The target is cobalt-precorrin-2 C(20)-methyltransferase from Methanomicrobia.

Target sequence: MLIGVGLGPGDPELLTLKAVNILKNSDKVYVPGNMAAKLVKPYATPEILDFPMLRDYDVLNEVWKKNADIIADEARNGTVVFGLIGDPNFFSTFTHLKRVMNKHYPDVETSTVPGISSITSFAARADAEVDTSFEVSDGSETKHKIRLKANRPRQLIEEFSEEGYTDFIFAERLFSDKEVIIKNREDIPEKGNYFSIVYAKKD

Starting antibody Fv, numbered sequentially along each chain: VH: EVQLVQSGGGLVKPGGSLRLSCAASGINIGYLQFSWVRQAPGKGLEWVSVIFPFDKSYYADSVKGRFTISRDNSKNTLYLQMNSLRAEDTAVYYCARWAFNPEGTFGFQYWGQGTLVTVSS VL: DIQMTQSPSSLSASVGDRVTITCRASQSIGNRLNWYQQKPGKAPKLLIYAASNLQSGVPSRFSGSGSETEFTLTISSLHPDDFATYYCQQYYRAYSYTFGQGTKVEIK

Co-folded model of the target and the binder:
């Protein structure tokens, strides 16, 4: 299994307990650079695996493929961690690695472990309060929605479908013993509770 | 030193159930890959099941739907729950771990001592 | 599933003999093949990984060669401790491991 592990914003005290436990109990740890390596070193021996951003698309693809080849051989039969700053699901190098892995090595299981993202760490550092709907953007077209308190998830999905959204996830009580995650649209319930979330994506 | 100590097993009638245990020491099993491998009397080795991090598990077709691999991190112990047992499930069952080292070892290096399961009328 | 066929199924040899065991895969598996030794009543022991690499603590008289579909385990000079059953194992895909049927090496 290949696991993208979020290391948080750079403060060692902002590593999660789960990240530390996985780092200590994995077979191999890769990191994209020295900042991530410093956070990992107390718990494991990281190897730096370079993922350059190159103008030449053919050279870029070849470098990423070679890195994926190395990781795939290890991750089929072991626990391989890719440790990265922030969270692996938000604007991360792991998203690109996962895409290459899924294309060339669909038999390799992938997963992620959250880390404190720049979104939430900025709010804490700057003492910014966010208690209503808000926007996070890199300047590109918005293609993702996360709706909290999704009491009527089927109604939300119909509304988002009319806006051109095609891919949906329903989640309820994440990280609890009553956790529910439903990716098949037909199985998504009509009612959710206060801890329900609907994710929507469009192409 | 990594050790895998097995328990459970025995004689059971067809259609019965057993749970095998594999207690680990010298390693924390919580985020590592572990397998069950069996060997019928006088026969070769057959991979049975693997558990990955985050409750991901996979099974050989011969046992799918009847066997369940699991772990209890508080006891550092791996389990194989075997239901709807058949005569062809008679085997020595091993827990095994695929291991790495800095030299790149890629194989089942750590094995339990084996536990005999006999399914007969 | 990828079928692994070993040859021969058994052989008789004397101490000091050169022994060769072959393993054939039903499709190309690159170098993703292991060799194990098993003595009666004991768990298997990893000898060779990735077709040709000796596991730590394995005597240098053991060697592995081959790739893709044809693989060979060689014991250059047989020792009394080498009388055992040998298995190849493919790991080309995750959770799709298959073993060869085994080769029993017996004293002549």
């Amino acid at each position: 299994m290949l696991i993208g592990v979020g290391l948080g914003p750079g403060d060692p005290e902002l590593l999660t307990l789960k990240a530390v436990n996985i780092l200590k109990n994995s077979d191999k740890v890769y990191v994209p650079g020295n900042m991530a390596a410093k956070l990992v070193k107390p718990y494991a021996t990281p190897e730096i695996l370079d993922f350059p951003m190159l103008r030449d698309y053919d050279v870029l693809n070849e470098v990423w493929k070679k890195n994926a080849d190395i990781i795939a051989d290890e991750a089929r039969n072991g626990t391989v961690v890719f440790g990265l700053i922030g969270d692996p699901n938000f604007f991360s190098t792991f998203t690109h690695l996962k895409r290459v892995m899924n294309k060339h090595y669909p038999d390799v299981e992938t997963s992620t472990v959250p880390g404190i993202s720049s979104i939430t760490s900025f709010a804490a550092r700057a003492d910014a309060e966010v208690d209503t709907s808000f926007e996070v953007s890199d300047g590109s077209e918005t293609k993702h929605k996360i709706r909290l308190k999704a009491n009527r998830p089927r109604q939300l999905i119909e509304e988002f479908s009319e806006e051109g959204y095609t891919d949906f996830i329903f989640a309820e009580r994440l990280f609890s013993d009553k956790e529910v995650i439903i990716k098949n649209r037909e199985d998504i319930p009509e009612k959710g509770n206060y801890f329900s979330i609907v994710y929507a994506k469009k192409d | 030193e990594v050790q895998l100590v097995q328990s459970g097993g025995g004689l059971v009638k067809p259609g019965g159930s057993l749970r095998l245990s594999c207690a680990a020491s010298g390693i924390n099993i919580g985020y590592l890959q572990f397998s069950w491998v069996r060997q019928a009397p006088g026969k070769g080795l057959e991979w049975v099941s693997v558990i990955f991090p985050f409750d991901k598990s996979y099974y050989a077709d011969s046992v799918k739907g009847r066997f369940t691999i699991s772990r209890d991190n508080s006891k550092n112990t791996l389990y194989l729950q075997m239901n709807s047992l058949r005569a062809e499930d008679t085997a020595v069952y091993y827990c095994a771990r695929w291991a790495f080292n800095p030299e790149g070892t890629f194989g089942f290096q750590y094995w339990g001592q084996g536990t005999l399961v006999t399914v007969s009328s | 599933d990828i079928q692994m066929t070993q040859s021969p199924s058994s052989l008789s040899a004397s101490v000091g003999d050169r022994v060769t065991i072959t393993c054939r895969a039903s499709q190309s598996i690159g170098n993703r093949l292991n060799w194990y030794q098993q003595k009666p009543g004991k768990a298997p022991k990893l000898l060779i990984y990735a077709a040709s690499n000796l596991q730590s603590g394995v005597p240098s008289r053991f060697s592995g060669s081959g790739s893709e579909t044809e693989f060979t385990l060689t014991i250059s000079s047989l020792h009394p401790d080498d009388f055992a059953t040998y298995y190849c194992q493919q790991y080309y895909r995750a959770y799709s491991y298959t073993f060869g049927q085994g080769t029993k090496v017996e004293i002549k």

All structures and binding outcomes described here come from computation rather than measurement.

Round 1 combines heavy-chain L32Q and Q33T with light-chain A94D and Y97W. Originally, Leu32 packs against target Asn25 and Ser26, Gln33 and Tyr97 meet target Asn77, and Ala94 touches target Arg76 and Asp107. The set is predicted to destabilize the complex greatly. The antibody docks differently, with Gln32 and Thr33 at target Asp50, Asp94 at target Leu54 through Asp56, and Trp97 making no steady contact. The original site is probably disrupted, though no single swap can be blamed.

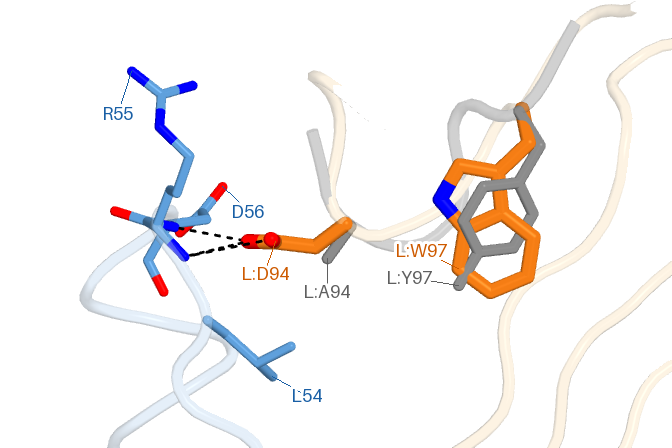
Light-chain A94D and Y97W near target Leu54, Arg55 and Asp56, with the old binder laid onto the new pose (old side chains gray, new orange, target blue). Only one of the repeated predictions is pictured each time, with dashes for its possible hydrogen bonds; the description keeps to bonds found in a majority of the models.

Round 2 tries heavy-chain L32I, at the leucine beside target Asn25 and Ser26, and light-chain Y92L, whose backbone hydrogen-bonds to target Arg76. The pair is expected to reduce affinity. Leu92 keeps the backbone bond, but Ile32 only grazes target Asn25 and Thr79. Isoleucine branches closer to the backbone than leucine and may fit this spot less well.

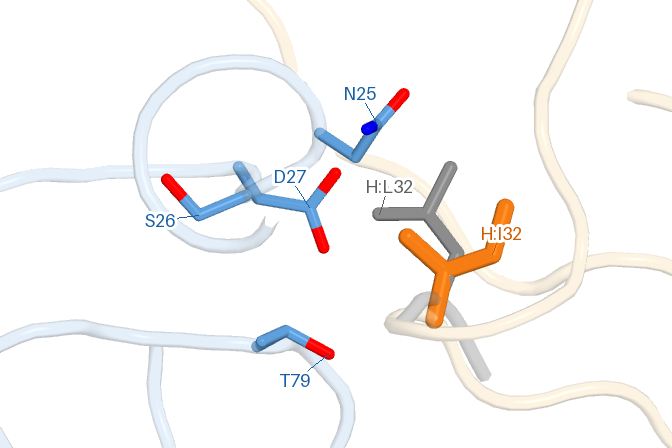
Heavy-chain L32I with target Asn25, Ser26, Asp27 and Thr79.

In round 3, heavy-chain G30E replaces a glycine with no steady contact, and heavy-chain F100I replaces a ring lying against target Asp27 and Gly78. The calculation favors this variant, which becomes the parent sequence. Glu30 hydrogen-bonds to target Asn21, while Ile100 packs against target Asp27 and Glu74. Either the added polar contact or the repacking could be responsible.

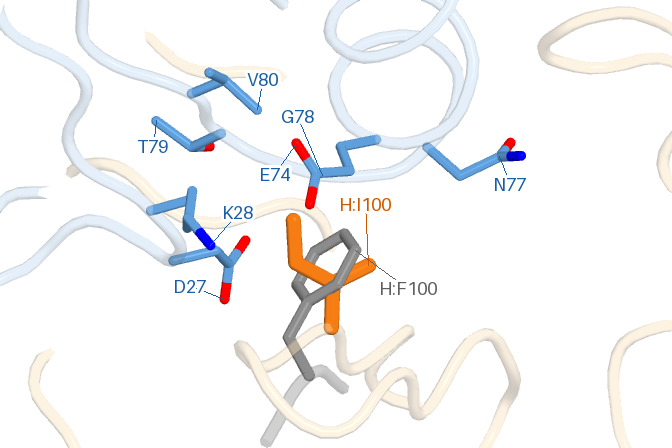
Heavy-chain F100I among target Asp27, Glu74, Asn77 and Gly78.

Round 4 makes heavy-chain N28T and W98F, at residues resting on target Asn25 and Asn77, respectively. Predicted affinity is essentially unchanged, so the parent sequence stays. Thr28 adds a hydrogen bond to target Asn25. Phe98 still packs on target Asn77, joined by heavy-chain Ile100 and light-chain Tyr91, while light-chain Tyr97 loses its packing there. These shifts may roughly cancel.

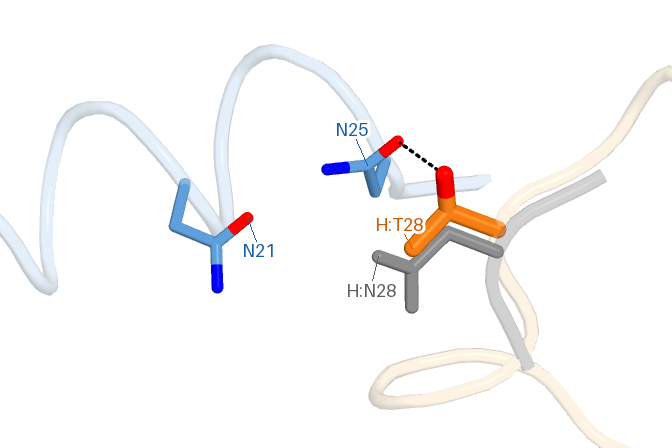
Heavy-chain N28T beside target Asn21 and Asn25.

Round 5 pairs heavy-chain N28T, next to target Asn25, with heavy-chain E30N, at the glutamate bonded to target Asn21. This is computed to be unfavorable. Thr28 packs without its hydrogen bond, and Asn30 merely brushes target Asn25. Since N28T was tolerated in round 4, the likelier cause is the shorter Asn30 failing to reach target Asn21.

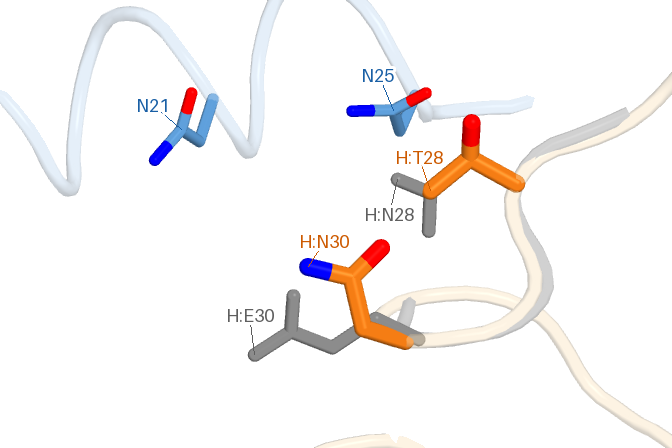
Heavy-chain N28T and E30N with target Asn21 and Asn25.

Round 6 joins heavy-chain N28T and W98F, at the contacts with target Asn25 and Asn77, to heavy-chain F106E and light-chain R32Y. Phe106 packs against target Glu74, and Arg32 forms a salt bridge with target Asp73 while lying near the like-charged target Arg76. The calculation strongly disfavors the combination. Tyr32 hydrogen-bonds to target Asp73, but Glu106 places a negative charge beside that same carboxylate. Repulsion, perhaps compounded by the lost salt bridge, is a plausible cause.

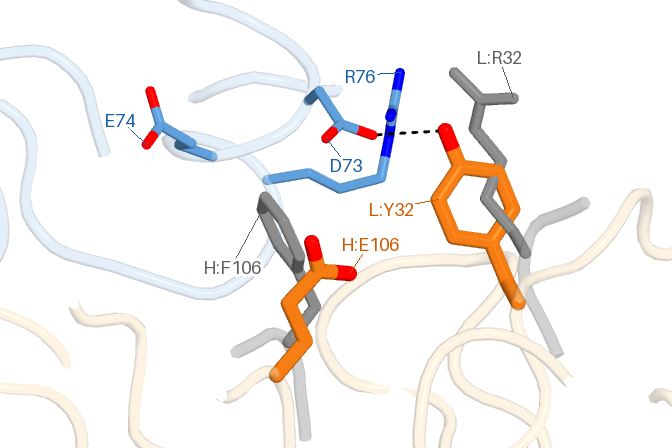
Light-chain R32Y and heavy-chain F106E facing target Asp73, Glu74 and Arg76.

Round 7 tests heavy-chain S57T, which has no steady target contact, with heavy-chain W98F, over target Asn77. The variant is computed to be about as favorable as the parent sequence and is not kept. Thr57 also makes no steady contact, and Phe98 retains its packing, suggesting that the smaller ring suffices.

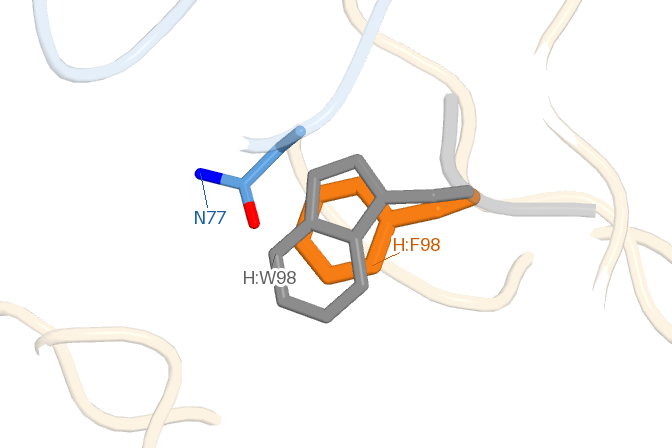
Heavy-chain W98F against target Asn77.

Round 8 alters heavy-chain CDR-H1 with N28S, E30T, L32F and Q33Y. The old residues contact target Asn25, Asn21, Ser26 and Asn77, in that order, with Gln33 bonding to the backbone. A large reduction in affinity is expected. Ser28 scarcely reaches the target and Thr30 loses contact. Phe32 spreads across target Asn25 through Asp27, and Tyr33 bonds to the backbone of target Met1 instead. The new aromatic contacts apparently do not make up for the lost polar ones.

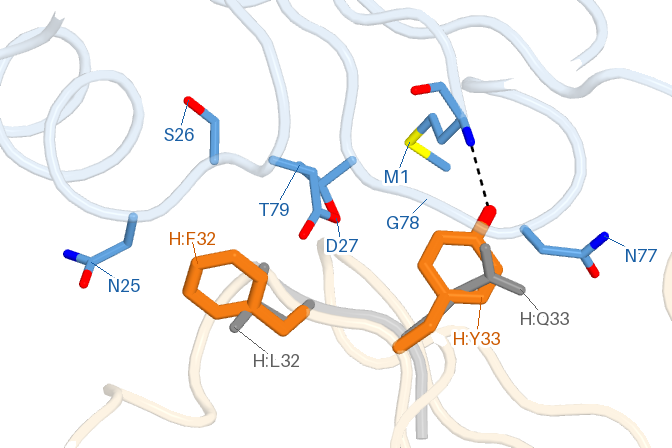
Heavy-chain Q33Y and L32F near target Met1, Asn25, Ser26, Asp27 and Asn77.

Round 9 introduces heavy-chain E30S and Y31L. Glu30 bonds to target Asn21, while Tyr31 packs on target Asn21 and Ile22 and bonds through its backbone to target Thr79. The pair is predicted to be strongly destabilizing. Leu31 preserves the tyrosine's contacts, but Ser30 makes none that hold. A short residue at position 30 again seems costly, although losing the ring may also matter.

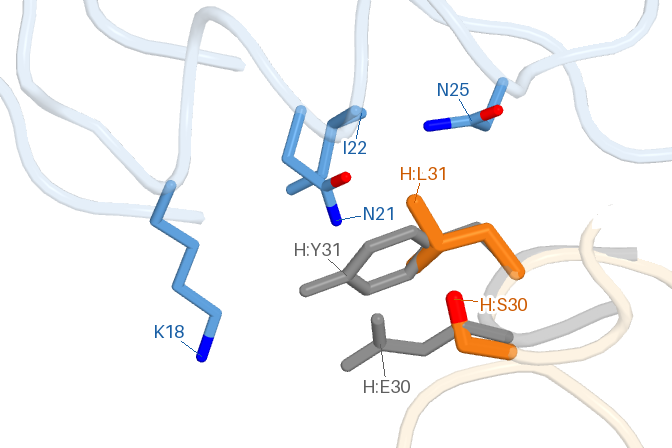
Heavy-chain Y31L and E30S with target Lys18, Asn21, Ile22 and Asn25.

Round 10 brings heavy-chain Y31W, at the tyrosine on target Asn21 and Ile22, together with heavy-chain P53Y, at a proline nestled against target Met1, Ile3 and Thr79. The result is computed to be highly unfavorable. No reliable binding arrangement emerges, so new contacts cannot be assigned. Both swaps add bulk and may crowd the interface.

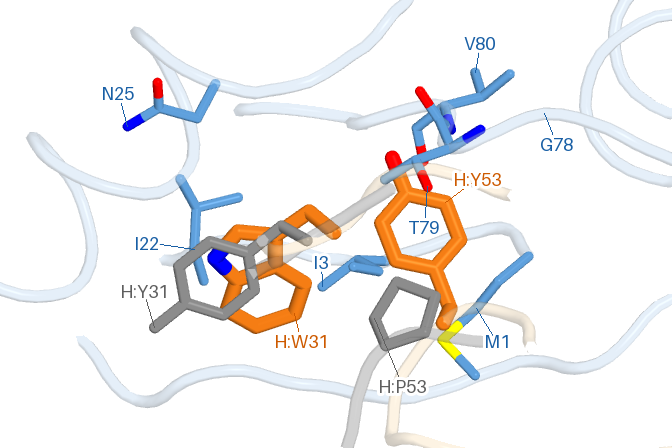
Heavy-chain Y31W and P53Y laid onto the earlier pose, near target Met1, Ile3, Ile22 and Thr79.

The swaps in round 11 are heavy-chain L32K and Y58N. Leu32 touches target Ser26, and Tyr58 both packs against and hydrogen-bonds to target Glu109. They are expected to reduce affinity sharply. Lys32 finds the backbone of target Asn25, but Asn58 loses contact, probably because it is too short. Giving up the leucine's packing may contribute too.

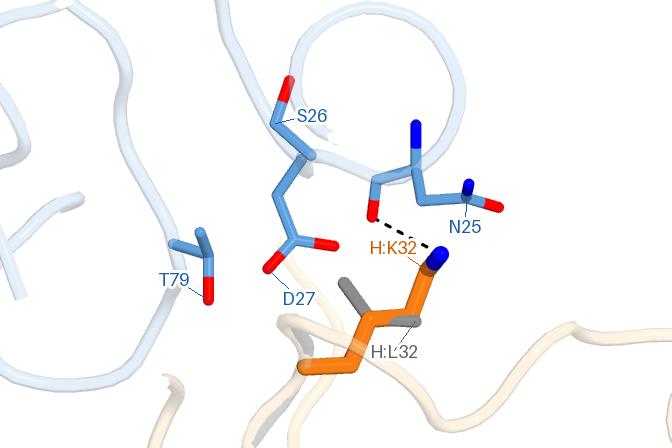
Heavy-chain L32K beside target Asn25, Ser26, Asp27 and Thr79.

Round 12 combines heavy-chain F54D, P102D and F106N with light-chain A94Y. Phe54 covers target Met1, Ile3, Ser111 and Val113, Pro102 grazes target Lys28, Phe106 meets target Glu74, and Ala94 sits at target Arg76 and Asp107. The set is heavily disfavored by the calculation, and the model cannot place the antibody with confidence. A carboxylate on the largely hydrophobic patch under Phe54 is one suspect, but its effect is not isolated.

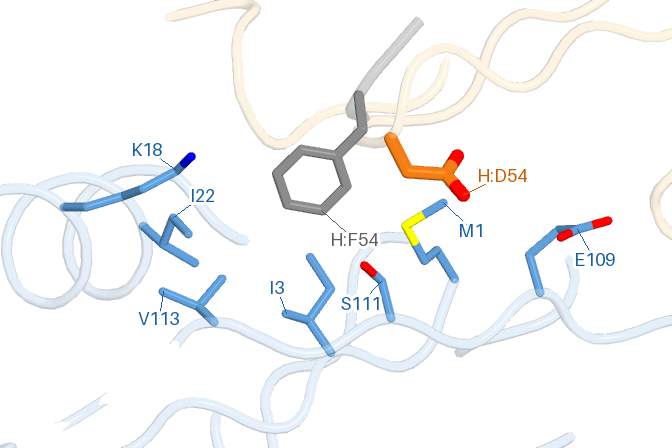
Heavy-chain F54D laid onto the earlier pose, over target Met1, Ile3, Ser111 and Val113.

Round 13 makes heavy-chain Q33E, W98Q and I100H, plus light-chain R93A. Gln33 and Trp98 engage target Asn77, Ile100 packs on target Asp27 and Glu74, and Arg93 lightly touches target Arg76 and Asp107. Severe destabilization of the complex is predicted. The docking is again uncertain, leaving no contacts to explain the result. Replacing nonpolar packing with polar groups and adding negative charge near an acidic surface could both hurt.

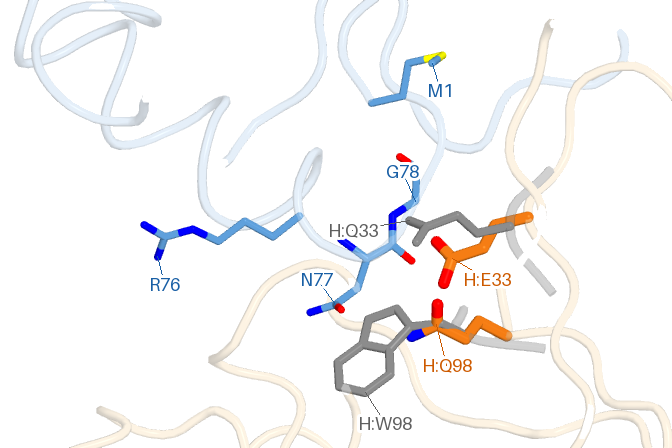
Heavy-chain Q33E and W98Q around target Arg76, Asn77 and Gly78.

Round 14 couples heavy-chain W98F, on target Asn77, with light-chain Y92L, at a tyrosine now only skimming target Arg76 and Asp107. No appreciable change in affinity is expected, and the parent sequence is retained. Phe98 keeps its contact, and Leu92 bonds through its backbone to target Arg76, which requires no particular side chain. This tolerance points to heavy-chain L32I as the likelier problem in round 2.

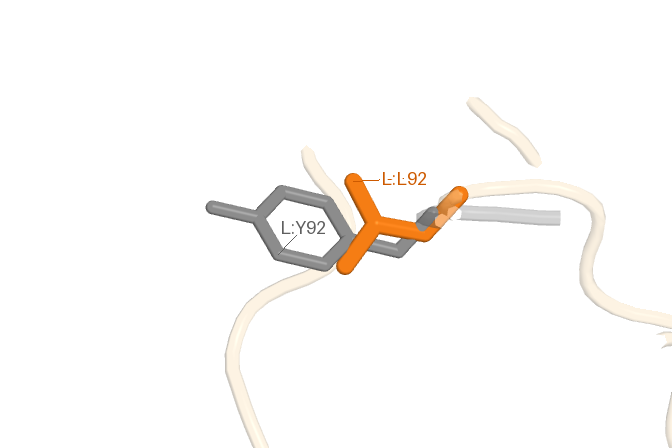
Light-chain Y92L, with no target residue close enough to be drawn.

Round 15 uses heavy-chain N28T, W98F and F106R with light-chain R32Y. The old heavy-chain residues pack on target Asn25, Asn77 and Glu74, respectively, and Arg32 pairs with target Asp73 near target Arg76. The combination is expected to enhance affinity and becomes the parent sequence. Arg106 forms salt bridges with target Asp73 and Glu74. Tyr32 hydrogen-bonds to target Asp73 and packs on target Arg76, while Thr28 and Phe98 make the same contacts as in round 4.

Only heavy-chain position 106 separates this variant from round 6, so arginine is clearly favored over glutamate there, most likely because it complements the acidic pair. The gain over the previous parent sequence may also owe something to Tyr32 relieving repulsion with target Arg76.

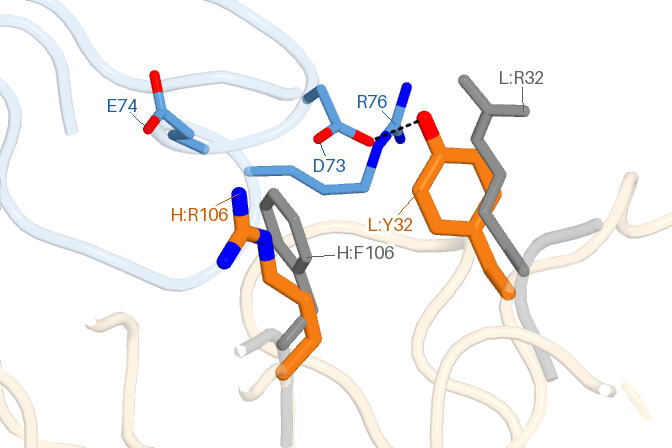
Light-chain R32Y and heavy-chain F106R facing target Asp73, Glu74 and Arg76.

The best design overall is that of round 15, carrying heavy-chain N28T, G30E, W98F, F100I and F106R and light-chain R32Y. Its interface is modelled with confidence, and it is predicted to stabilize the complex greatly relative to the start.

Final sequence: VH: EVQLVQSGGGLVKPGGSLRLSCAASGITIEYLQFSWVRQAPGKGLEWVSVIFPFDKSYYADSVKGRFTISRDNSKNTLYLQMNSLRAEDTAVYYCARFAINPEGTRGFQYWGQGTLVTVSS VL: DIQMTQSPSSLSASVGDRVTITCRASQSIGNYLNWYQQKPGKAPKLLIYAASNLQSGVPSRFSGSGSETEFTLTISSLHPDDFATYYCQQYYRAYSYTFGQGTKVEIK

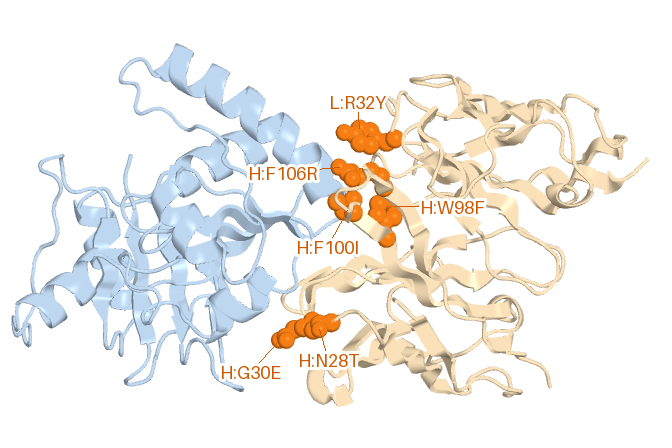
The whole final complex, with the target pale blue, the binder pale orange and side chains differing from the start as orange spheres.

For this target, the predictions favor complementary charge at the acidic residues: heavy-chain Arg106 at target Asp73 and Glu74, alongside neutral light-chain Tyr32, with heavy-chain Arg97 at target Asp27 and heavy-chain Lys56 and Tyr58 at target Glu109. They favor keeping compact Pro53 and aromatic Phe52 and Phe54 of the heavy chain on the hydrophobic surface around target Met1. Target Asn77 is well served by heavy-chain Gln33, an aromatic ring at heavy-chain position 98, heavy-chain Ile100, and light-chain Tyr91 and Tyr97. Along target Asn21 through Ser26, the preferred designs keep heavy-chain Glu30, Tyr31 and Leu32, although the Glu30 hydrogen bond is not evident in the final model.

The calculations argue most directly against negative charge at heavy-chain position 106. From grouped swaps, they also caution against shortening heavy-chain Glu30 or Tyr58, replacing heavy-chain Leu32, adding bulk at heavy-chain positions 31 and 53, and putting polar groups in place of the hydrophobic contacts.